The target is the cell division inhibitor SepF from Actinomadura, in a sequence that may represent a single domain of the protein. The site spans several β-strands and a neighboring helix, and mixes hydrophobic side chains with acidic ones.

Target sequence: MVKSLRPQNYNEVLYVGHFFRKGVPVLMDLTDLTDGDAKRLVDFATGLVFGRGGALDRVDRKLFLLQP

The binder is a 121-residue nanobody, which meets the site through its three variable loops (CDR1 to CDR3) and part of its framework.

Starting design: EVQLLESGGGLVQPGGSLRLSCAASGFTISDSTMSWVRQAPGKGPEWVSGIIRGSGYTYYADSVKGRFTISRDNSKNTLYLQMNSLRAEDTAVYYCAKTTNGPYGPPYGYRGQGTLVTVSS

Predicted structure:
């Protein structure tokens, strides 16, 4: 099952990381954020994914799929 | 070379159903996360639904959840979108898209020519 989450800051992206590390794919919805804030959270999430060999793919302008 | 060929569009009345197909070539469809994206006249693209590489878990935009079903047939290398309970606001050109661009690439980088769905009385 894919978990859909709308993190608004770095602390909430850690919560996205929680589900990702449990092997749950996460749809990270940043549509409420400015482009700059969204980019900063994407950069952070990319770092969380990198060390586990997973993928982070952009599926729409501000929608991202984290896949373990 | 990656190619995606959408078909199955047409004119349908509100409340009706339609099934879209996307024949993929140049890659194995189950190795990529695949999406349906639509673009209504005069508007930007809108992501509709996705199916995750390998496992095949599906996920949907809120606007279509419960009405649309994405699926794939790996033996035919083909993606499908079953659209039920169609509404006028579903009128759009529908594109099949391969998601391989990572976090920083453009969305919808590999997509077909699209198929027109018109929902009208």
């Amino acid at each position: 099952m894919v978990k859909s989450l709308r993190p608004q800051n770095y602390n909430e992206v850690l919560y996205v990381g929680h589900f990702f590390r449990k092997g749950v794919p996460v749809l990270m919805d940043l549509t409420d954020l400015t482009d700059g804030d969204a980019k900063r959270l994407v950069d952070f999430a990319t770092g969380l994914v990198f060390g586990r060999g997973g993928a982070l793919d952009r599926v729409d302008r501000k929608l991202f799929l984290l896949q373990p | 070379e990656v190619q995606l060929l959408e078909s199955g569009g047409g004119l349908v009345q509100p409340g009706g159903s339609l099934r879209l197909s996307c024949a993929a070539s140049g890659f194995t469809i189950s190795d990529s996360t695949m999406s349906w994206v639509r673009q209504a006249p005069g508007k930007g693209p809108e992501w509709v639904s996705g199916i995750i590489r390998g496992s095949g878990y599906t996920y949907y935009a809120d606007s279509v959840k419960g009405r649309f079903t994405i699926s794939r047939d790996n033996s035919k290398n083909t993606l499908y979108l079953q659209m039920n309970s169609l509404r006028a606001e579903d009128t759009a050109v529908y594109y099949c898209a391969k998601t391989t661009n990572g976090p920083y690439g453009p969305p919808y980088g590999y997509r077909g020519q699209g198929t027109l769905v018109t929902v009208s009385s």

All structures and binding changes here come from a computational model, and none is measured. Residues are numbered sequentially along each chain, without an antibody numbering scheme. Each round alters the parent sequence, meaning the best design so far, and is compared with it.

## Round 1: Thr33His and Thr100Gln

Binder Thr33 in CDR1 hydrogen-bonds to target Gln67, while Thr100 in CDR3 has no steady contact. In sum, Thr33His with Thr100Gln is a predicted setback.

His33 keeps the bond, adds another to target Asp57 and rests against Asp57 and Leu65. Gln100 only grazes the target, and binder Arg53 gains a salt bridge to Asp57. These added contacts do not explain the decline.

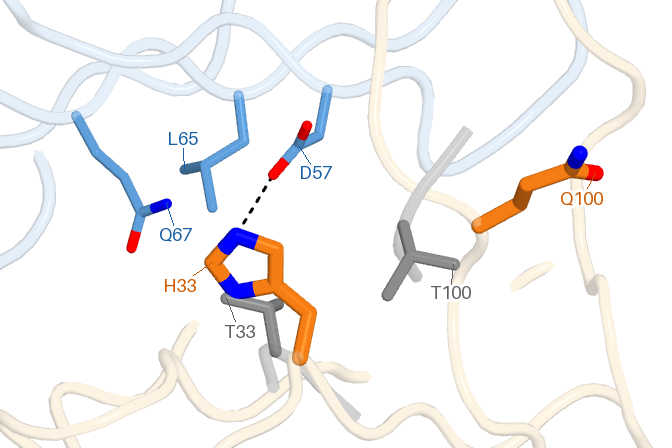
Thr33His and Thr100Gln, with old side chains in gray, new ones in orange, and target Asp57, Leu65 and Gln67 in blue. Dashes in these pictures mark polar contacts in a single prediction; the description keeps to bonds found in a majority of the models.

## Round 2: Thr33His

Thr33His now comes alone, again replacing the binder's hydrogen-bond partner for target Gln67. If the binder acquires it, the complex is expected to be less stable.

The histidine bonds to target Asp57 and Gln67 and lies against Asp57. The extra bond may not repay the cost of stripping water from polar groups.

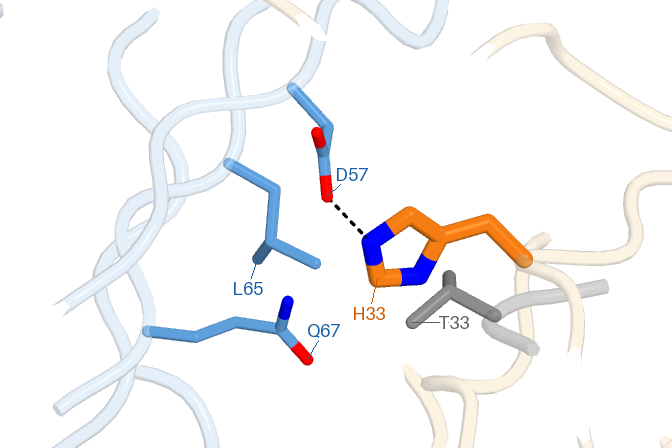
Thr33His beside target Asp57, Leu65 and Gln67.

## Round 3: Ser30Arg

Ser30Arg adds a positive charge to CDR1, at a position with no lasting target contact. The calculations indicate that it is roughly neutral toward complex formation.

The arginine finds no partner either, which probably explains the result, and it is not kept.

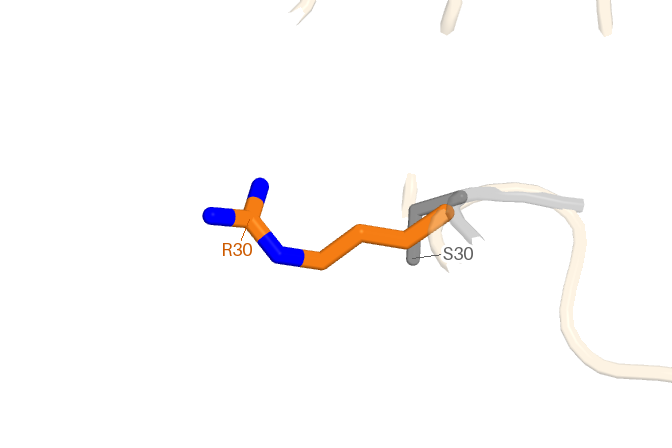
Ser30Arg, with no target residue close enough to draw.

## Round 4: Pro103Arg

Binder Pro103 in CDR3 rests on target Leu56. According to the prediction, Pro103Arg makes the binder worse at holding the target.

The arginine instead engages the target helix, touching Val42, hydrogen-bonding to Thr46 and forming a salt bridge with Asp43. These contacts apparently do not replace the compact, rigid fit of proline.

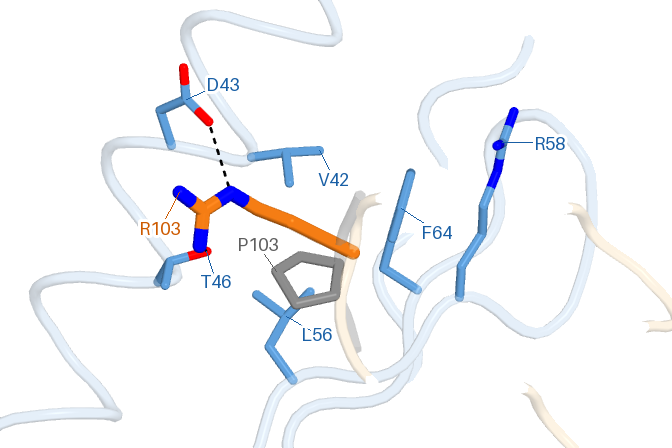
Pro103Arg among target Val42, Asp43, Thr46 and Leu56.

## Round 5: Pro107Asn and Tyr108Phe

In CDR3, Pro107 lies against target Arg58 and Asp60, and binder Tyr108 touches and hydrogen-bonds to Asp60. Pro107Asn with Tyr108Phe is predicted to be highly unfavorable for binding.

The variant cannot be placed reliably on the target. Losing the proline ring, the tyrosine hydroxyl or both could be responsible.

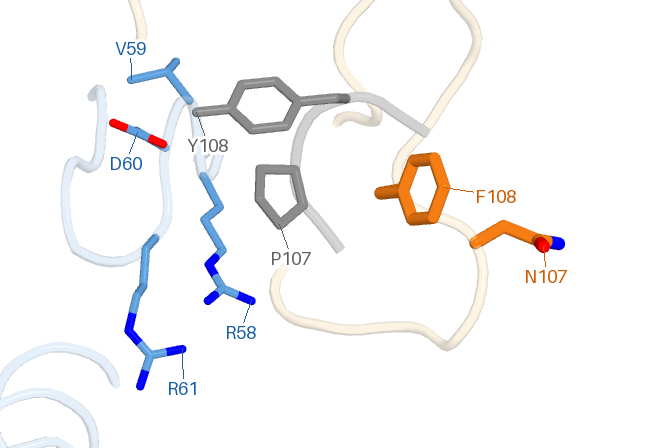
Pro107Asn and Tyr108Phe laid onto the parent's pose, near target Arg58, Val59, Asp60 and Arg61.

## Round 6: Gly109Ala

Gly109Ala adds a methyl group to a CDR3 residue without steady target contact. The computed result amounts to a neutral change.

Ala109 stays off the interface. Binder Arg53 gains a salt bridge to target Asp57, and binder Tyr59 and Thr99 reach target Val59, without evident benefit. The starting design remains the parent sequence.

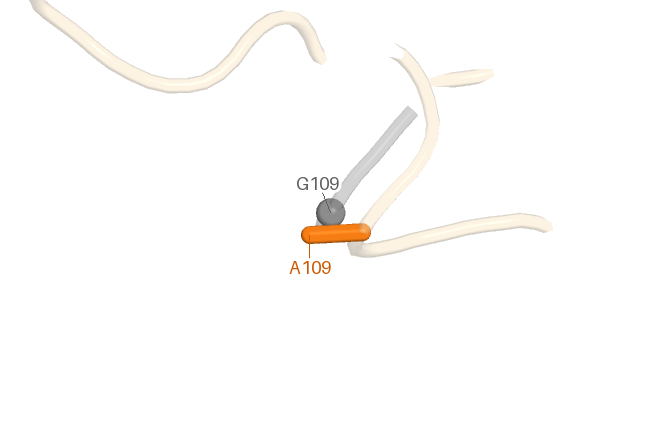
Gly109Ala, with no target residue near enough to show.

## Round 7: Pro107Tyr

Pro107Tyr puts a large aromatic group where the binder's proline meets target Arg58 and Asp60. With this substitution, the modelled complex is far less stable.

No trustworthy binding geometry emerges. Tyrosine may be too bulky here, or the loop may need proline's constrained backbone.

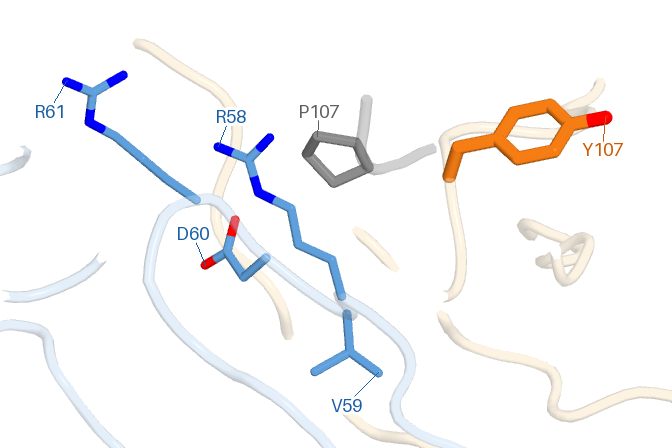
Pro107Tyr laid onto the parent's pose, beside target Arg58, Val59, Asp60 and Arg61.

## Round 8: Thr33His and Gly102Asp

Binder Thr33 bonds to target Gln67, while the backbone of Gly102 in CDR3 bonds to target Asp57 and Arg58. The calculations indicate that Thr33His with Gly102Asp strongly favors complex formation, and this variant becomes the parent sequence.

His33 now sits against target Val59 and Leu65, and Asp102 pairs backbone to backbone with target Leu56. Binder Thr99 and Thr100 gain hydrogen bonds to target Asp57, and the backbone of framework Trp47 gains one to target Asp60. Replacing flexible glycine may settle CDR3 differently along the target strand. Since Thr33His alone is a setback and Gly102Asp is untested alone, the gain belongs to the pair.

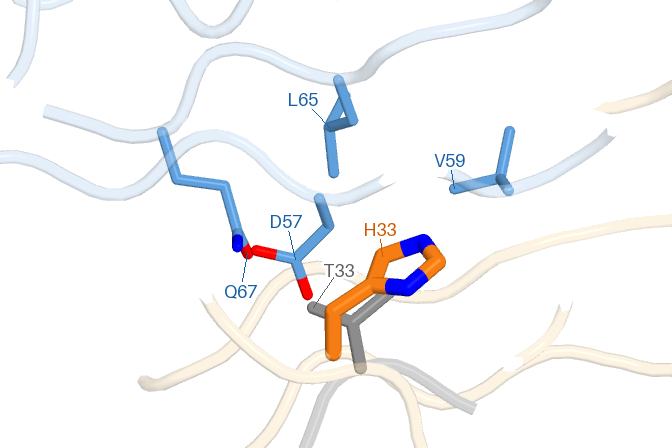
Thr33His with target Asp57, Val59, Leu65 and Gln67.

## Round 9: Tyr57Phe and Pro107Leu

In the new parent sequence, Tyr57 of CDR2 touches target Met1 and Pro25, and binder Pro107 touches target Arg58, Asp60 and Arg61. Tyr57Phe with Pro107Leu is predicted to leave the binder far worse at holding the target.

Phe57 shifts to target Val2, while Leu107 keeps the proline's partners. Binder Arg53 gains a salt bridge to target Asp57 but lets go of Gln67, and binder Trp47 loses its backbone bond. Either substitution could be disturbing the wider fit.

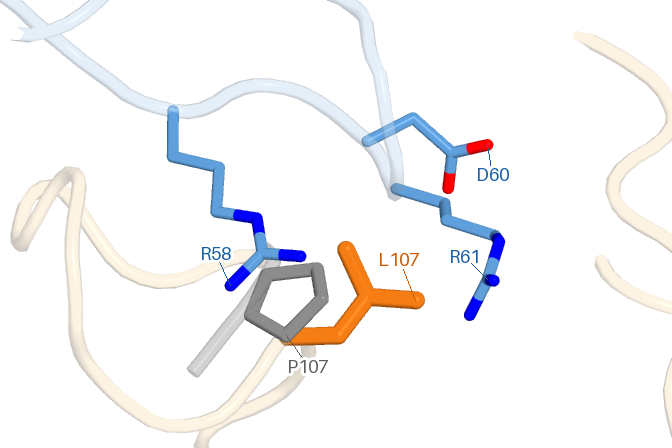
Pro107Leu against target Arg58, Asp60 and Arg61.

## Round 10: Tyr108Phe

Binder Tyr108 lies on target Val59 and Asp60, hydrogen-bonding to Asp60 and, backbone to backbone, to Arg58. Tyr108Phe is computed to be very unfavorable for binding.

The ring keeps its packing, but both bonds disappear, and new side-chain bonds from binder Arg53 do not compensate. Because only a hydroxyl is removed, its bond to the target carboxylate is probably an important anchor.

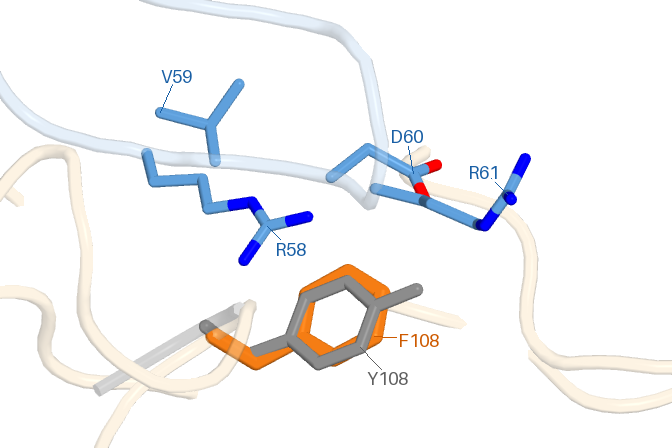
Tyr108Phe beside target Arg58, Val59, Asp60 and Arg61.

## Round 11: Thr99Ser and Pro103Phe

Thr99 in CDR3 touches and hydrogen-bonds to target Asp57, and binder Pro103 rests on target Leu56 and Phe64. Taken together, Thr99Ser and Pro103Phe are a large predicted setback.

Ser99 loses the bond. Phe103 leaves Leu56 for target Ala38, Lys39 and Val42, keeping Phe64 and adding a backbone bond to Arg58, while binder His33, Trp47 and Ile52 lose contacts. The larger ring may displace the loop, though the serine could also contribute.

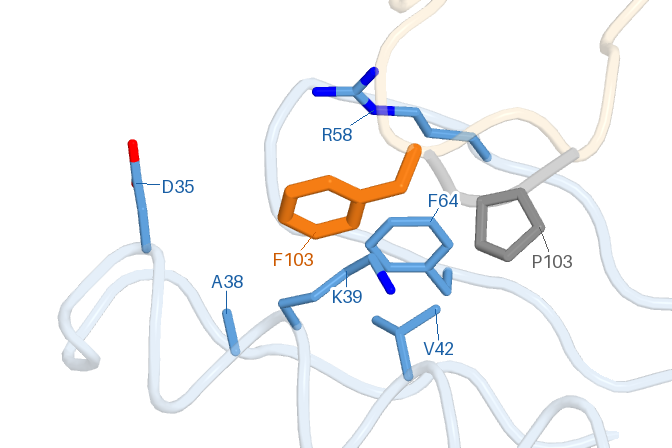
Pro103Phe, with the old binder laid onto the new pose, near target Ala38, Lys39, Val42 and Phe64.

## Round 12: Pro103Leu and Tyr104Thr

Binder Pro103 contacts target Leu56 and Phe64, and its neighbor Tyr104 meets the target helix, touching Val42 and hydrogen-bonding to Asp43 and Thr46. Should the binder acquire Pro103Leu and Tyr104Thr, the complex is expected to be much less stable.

The variant's placement is uncertain. Threonine is probably too short to reproduce the tyrosine's bonds, but its effect cannot be separated from the leucine's.

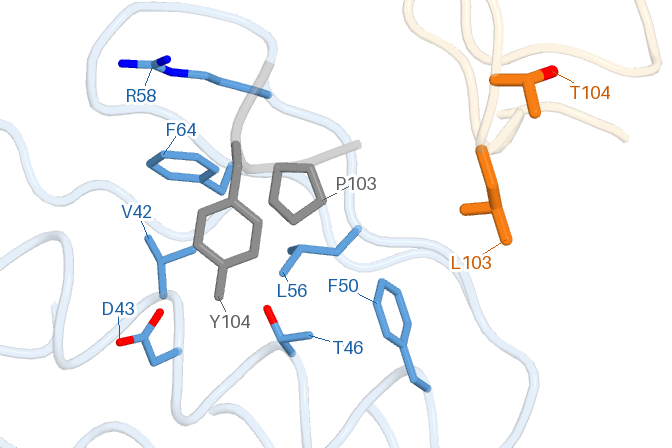
Pro103Leu and Tyr104Thr laid onto the parent's pose, near target Asp43, Thr46, Leu56 and Phe64.

## Round 13: Gly109Ala

Gly109Ala returns in a binder carrying His33 and Asp102, where the glycine still has no steady target contact. The calculations indicate that it favors complex formation, and it joins the parent sequence.

Ala109 makes no lasting contact itself. Binder Arg53 gains a salt bridge to target Asp57 and binder Pro103 reaches target Phe50, while binder Ile52, Pro107 and Tyr108 give up some contact. Alanine may act by restricting the loop's shape. Its neutrality in round 6 suggests that the benefit depends on the surrounding sequence.

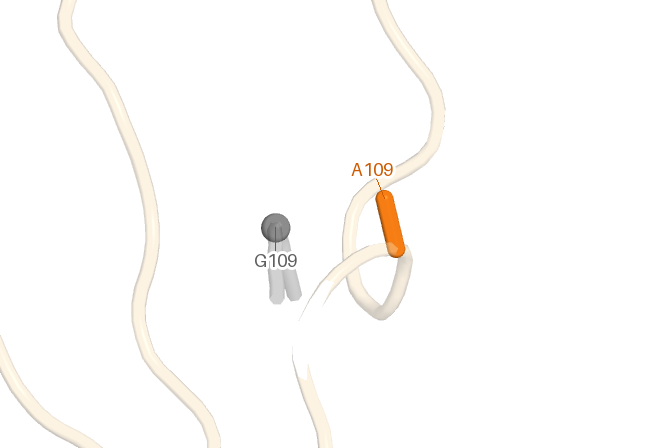
Gly109Ala, with no target residue within drawing distance.

## Round 14: Pro107Ser and Tyr108Phe

Binder Pro107 leans on target Arg58 and Asp60, and binder Tyr108 bonds to Asp60. Pro107Ser with Tyr108Phe is predicted to be strongly unfavorable for binding.

The model finds no dependable arrangement of the complex. Judging from round 10, the missing hydroxyl could suffice, and serine may also loosen the loop.

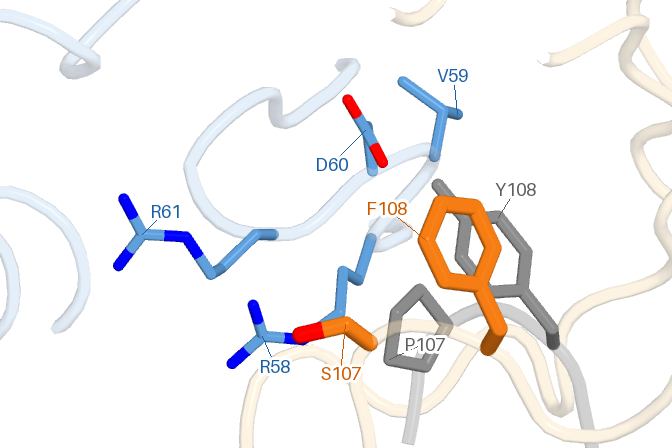
Pro107Ser and Tyr108Phe near target Arg58, Val59, Asp60 and Arg61.

## Round 15: Asn101Arg

Asn101 in CDR3 touches target Phe50 and Ala55 and hydrogen-bonds to the backbone of Leu56. According to the prediction, Asn101Arg greatly weakens the binder's hold.

Arginine keeps only the Ala55 contact, and binder Arg53 loses target Asp57 and Gln67. A short amide seems to fit the target backbone in a way that a long, charged side chain cannot.

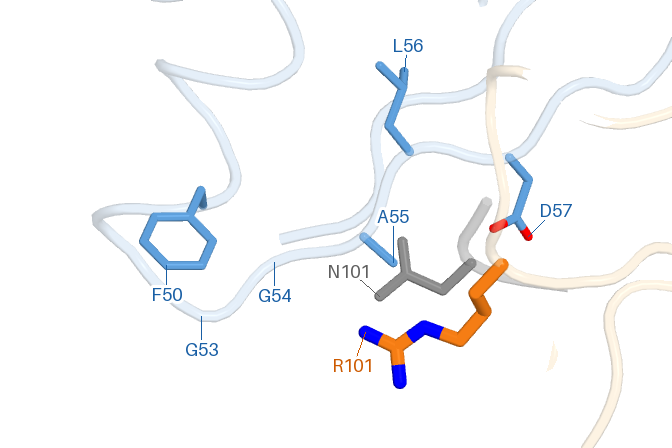
Asn101Arg among target Phe50, Ala55, Leu56 and Asp57.

## Round 16: Tyr59Leu and Pro103Phe

Tyr59 in CDR2 covers target Val2, Leu27 and Leu65, while binder Pro103 nestles among target Phe50, Leu56 and Phe64. The computed verdict on Tyr59Leu with Pro103Phe is a major setback.

The new contacts cannot be assigned with confidence. Both replacements are hydrophobic, which suggests that shape also matters in at least one of these patches.

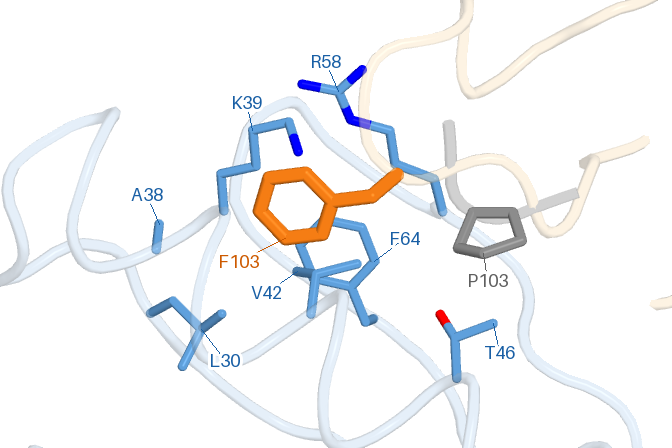
Pro103Phe laid onto the parent's pose, near target Val42, Thr46, Arg58 and Phe64.

## Round 17: Tyr59Trp

Tyr59Trp enlarges the binder ring that covers target Val2, Leu27 and Leu65. With this substitution, the complex is predicted to be far less stable.

The binder has no well-defined position on the target. The broader indole may not fit the space that tyrosine occupies.

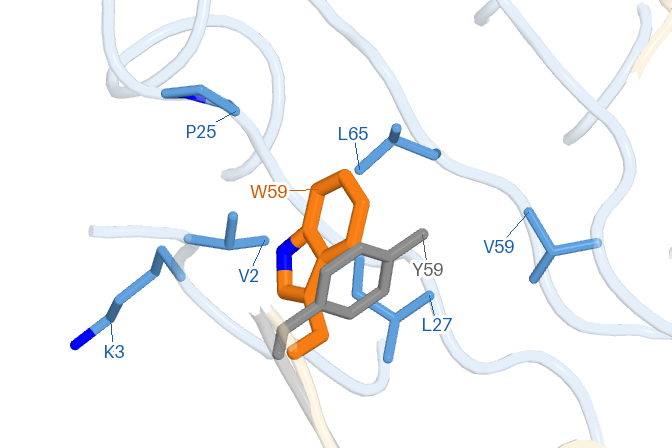
Tyr59Trp laid onto the parent's pose, beside target Val2, Leu27 and Leu65.

## Round 18: Arg53Leu

Arg53 in CDR2 forms a salt bridge with target Asp57 and holds Gln67 through packing and a backbone hydrogen bond. The calculations indicate that Arg53Leu strongly disfavors complex formation.

Leucine merely brushes Gln67, and binder Thr100 and Asp102 lose their backbone bonds to the target. Arginine's reach and charge may therefore help keep CDR3 seated too.

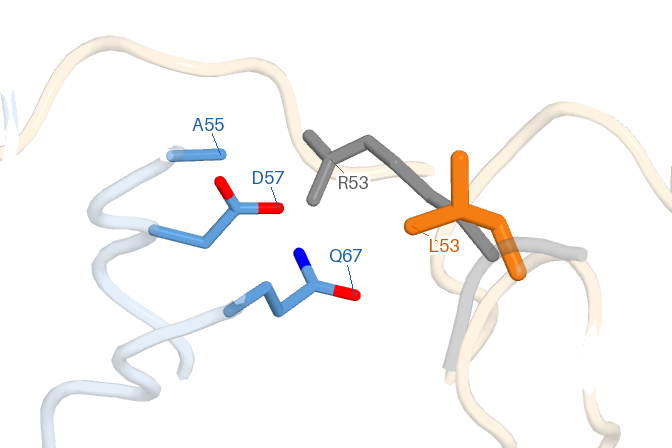
Arg53Leu near target Ala55, Asp57 and Gln67.

## Round 19: Thr100Ser and Pro103Leu

The backbone of binder Thr100 bonds to target Asp57, and binder Pro103 contacts target Phe50, Leu56 and Phe64. In the prediction, Thr100Ser with Pro103Leu makes the binder much worse at holding the target.

No convincing complex is obtained. Loss of the proline is a plausible cause, consistent with round 4, although neither substitution is tested alone.

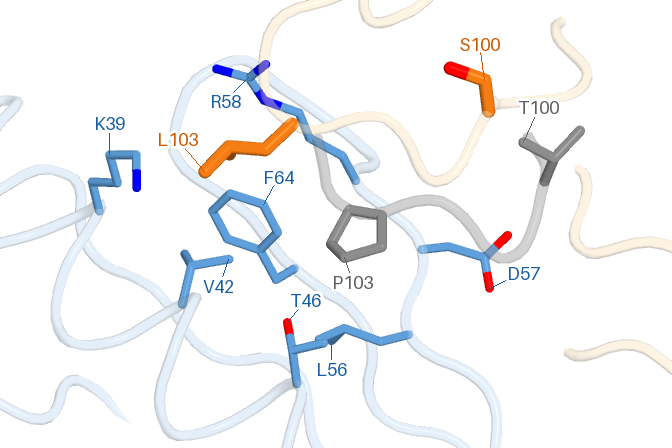
Thr100Ser and Pro103Leu laid onto the parent's pose, near target Val42, Leu56, Asp57 and Phe64.

## The resulting design

The best design is that of round 13. It carries Thr33His, Gly102Asp and Gly109Ala, has a confidently modelled interface, and is predicted to bind far better than the starting design.

Final sequence: EVQLLESGGGLVQPGGSLRLSCAASGFTISDSHMSWVRQAPGKGPEWVSGIIRGSGYTYYADSVKGRFTISRDNSKNTLYLQMNSLRAEDTAVYYCAKTTNDPYGPPYAYRGQGTLVTVSS

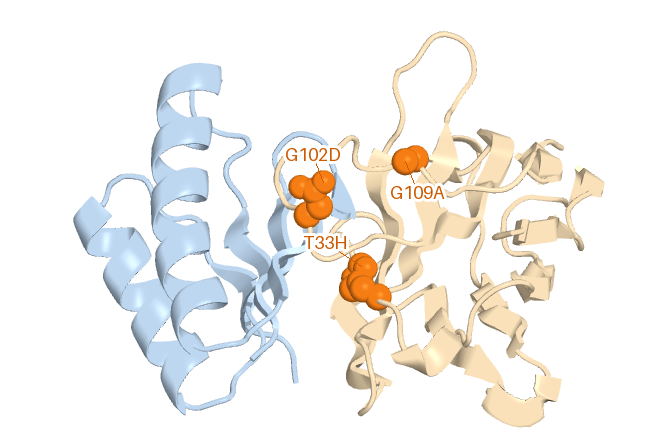
The final complex, with the target in pale blue, the binder in pale orange and the substituted side chains as orange spheres.

## What this target wants

The predictions favor a CDR3 whose backbone, at Thr100, Asp102 and Gly105, hydrogen-bonds along the target strand from Leu56 to Arg58. Within that loop they favor a short amide at 101, compact prolines at 103 and 107, and a tyrosine at 108 whose hydroxyl reaches target Asp60. Binder Thr99 bonds to target Asp57, and binder Tyr104 to target Asp43 and Thr46, though neither is varied alone.

Elsewhere on the binder, they favor arginine at 53, spanning target Asp57 and Gln67, and tyrosine at 59, which joins His33, Trp47 and Ile52 over the hydrophobic residues of the target sheet. His33 and Asp102 are favored as a pair, and Ala109 only once that pair is present.

The predictions argue against replacing either proline, removing the Tyr108 hydroxyl, enlarging binder Tyr59 or swapping Arg53 for leucine. Despite the site's acidic residues, added arginine brings no predicted benefit at binder position 30 and is harmful at 101 and 103. Loop shape and well-placed hydrogen bonds appear to matter more here than extra positive charge or bulk.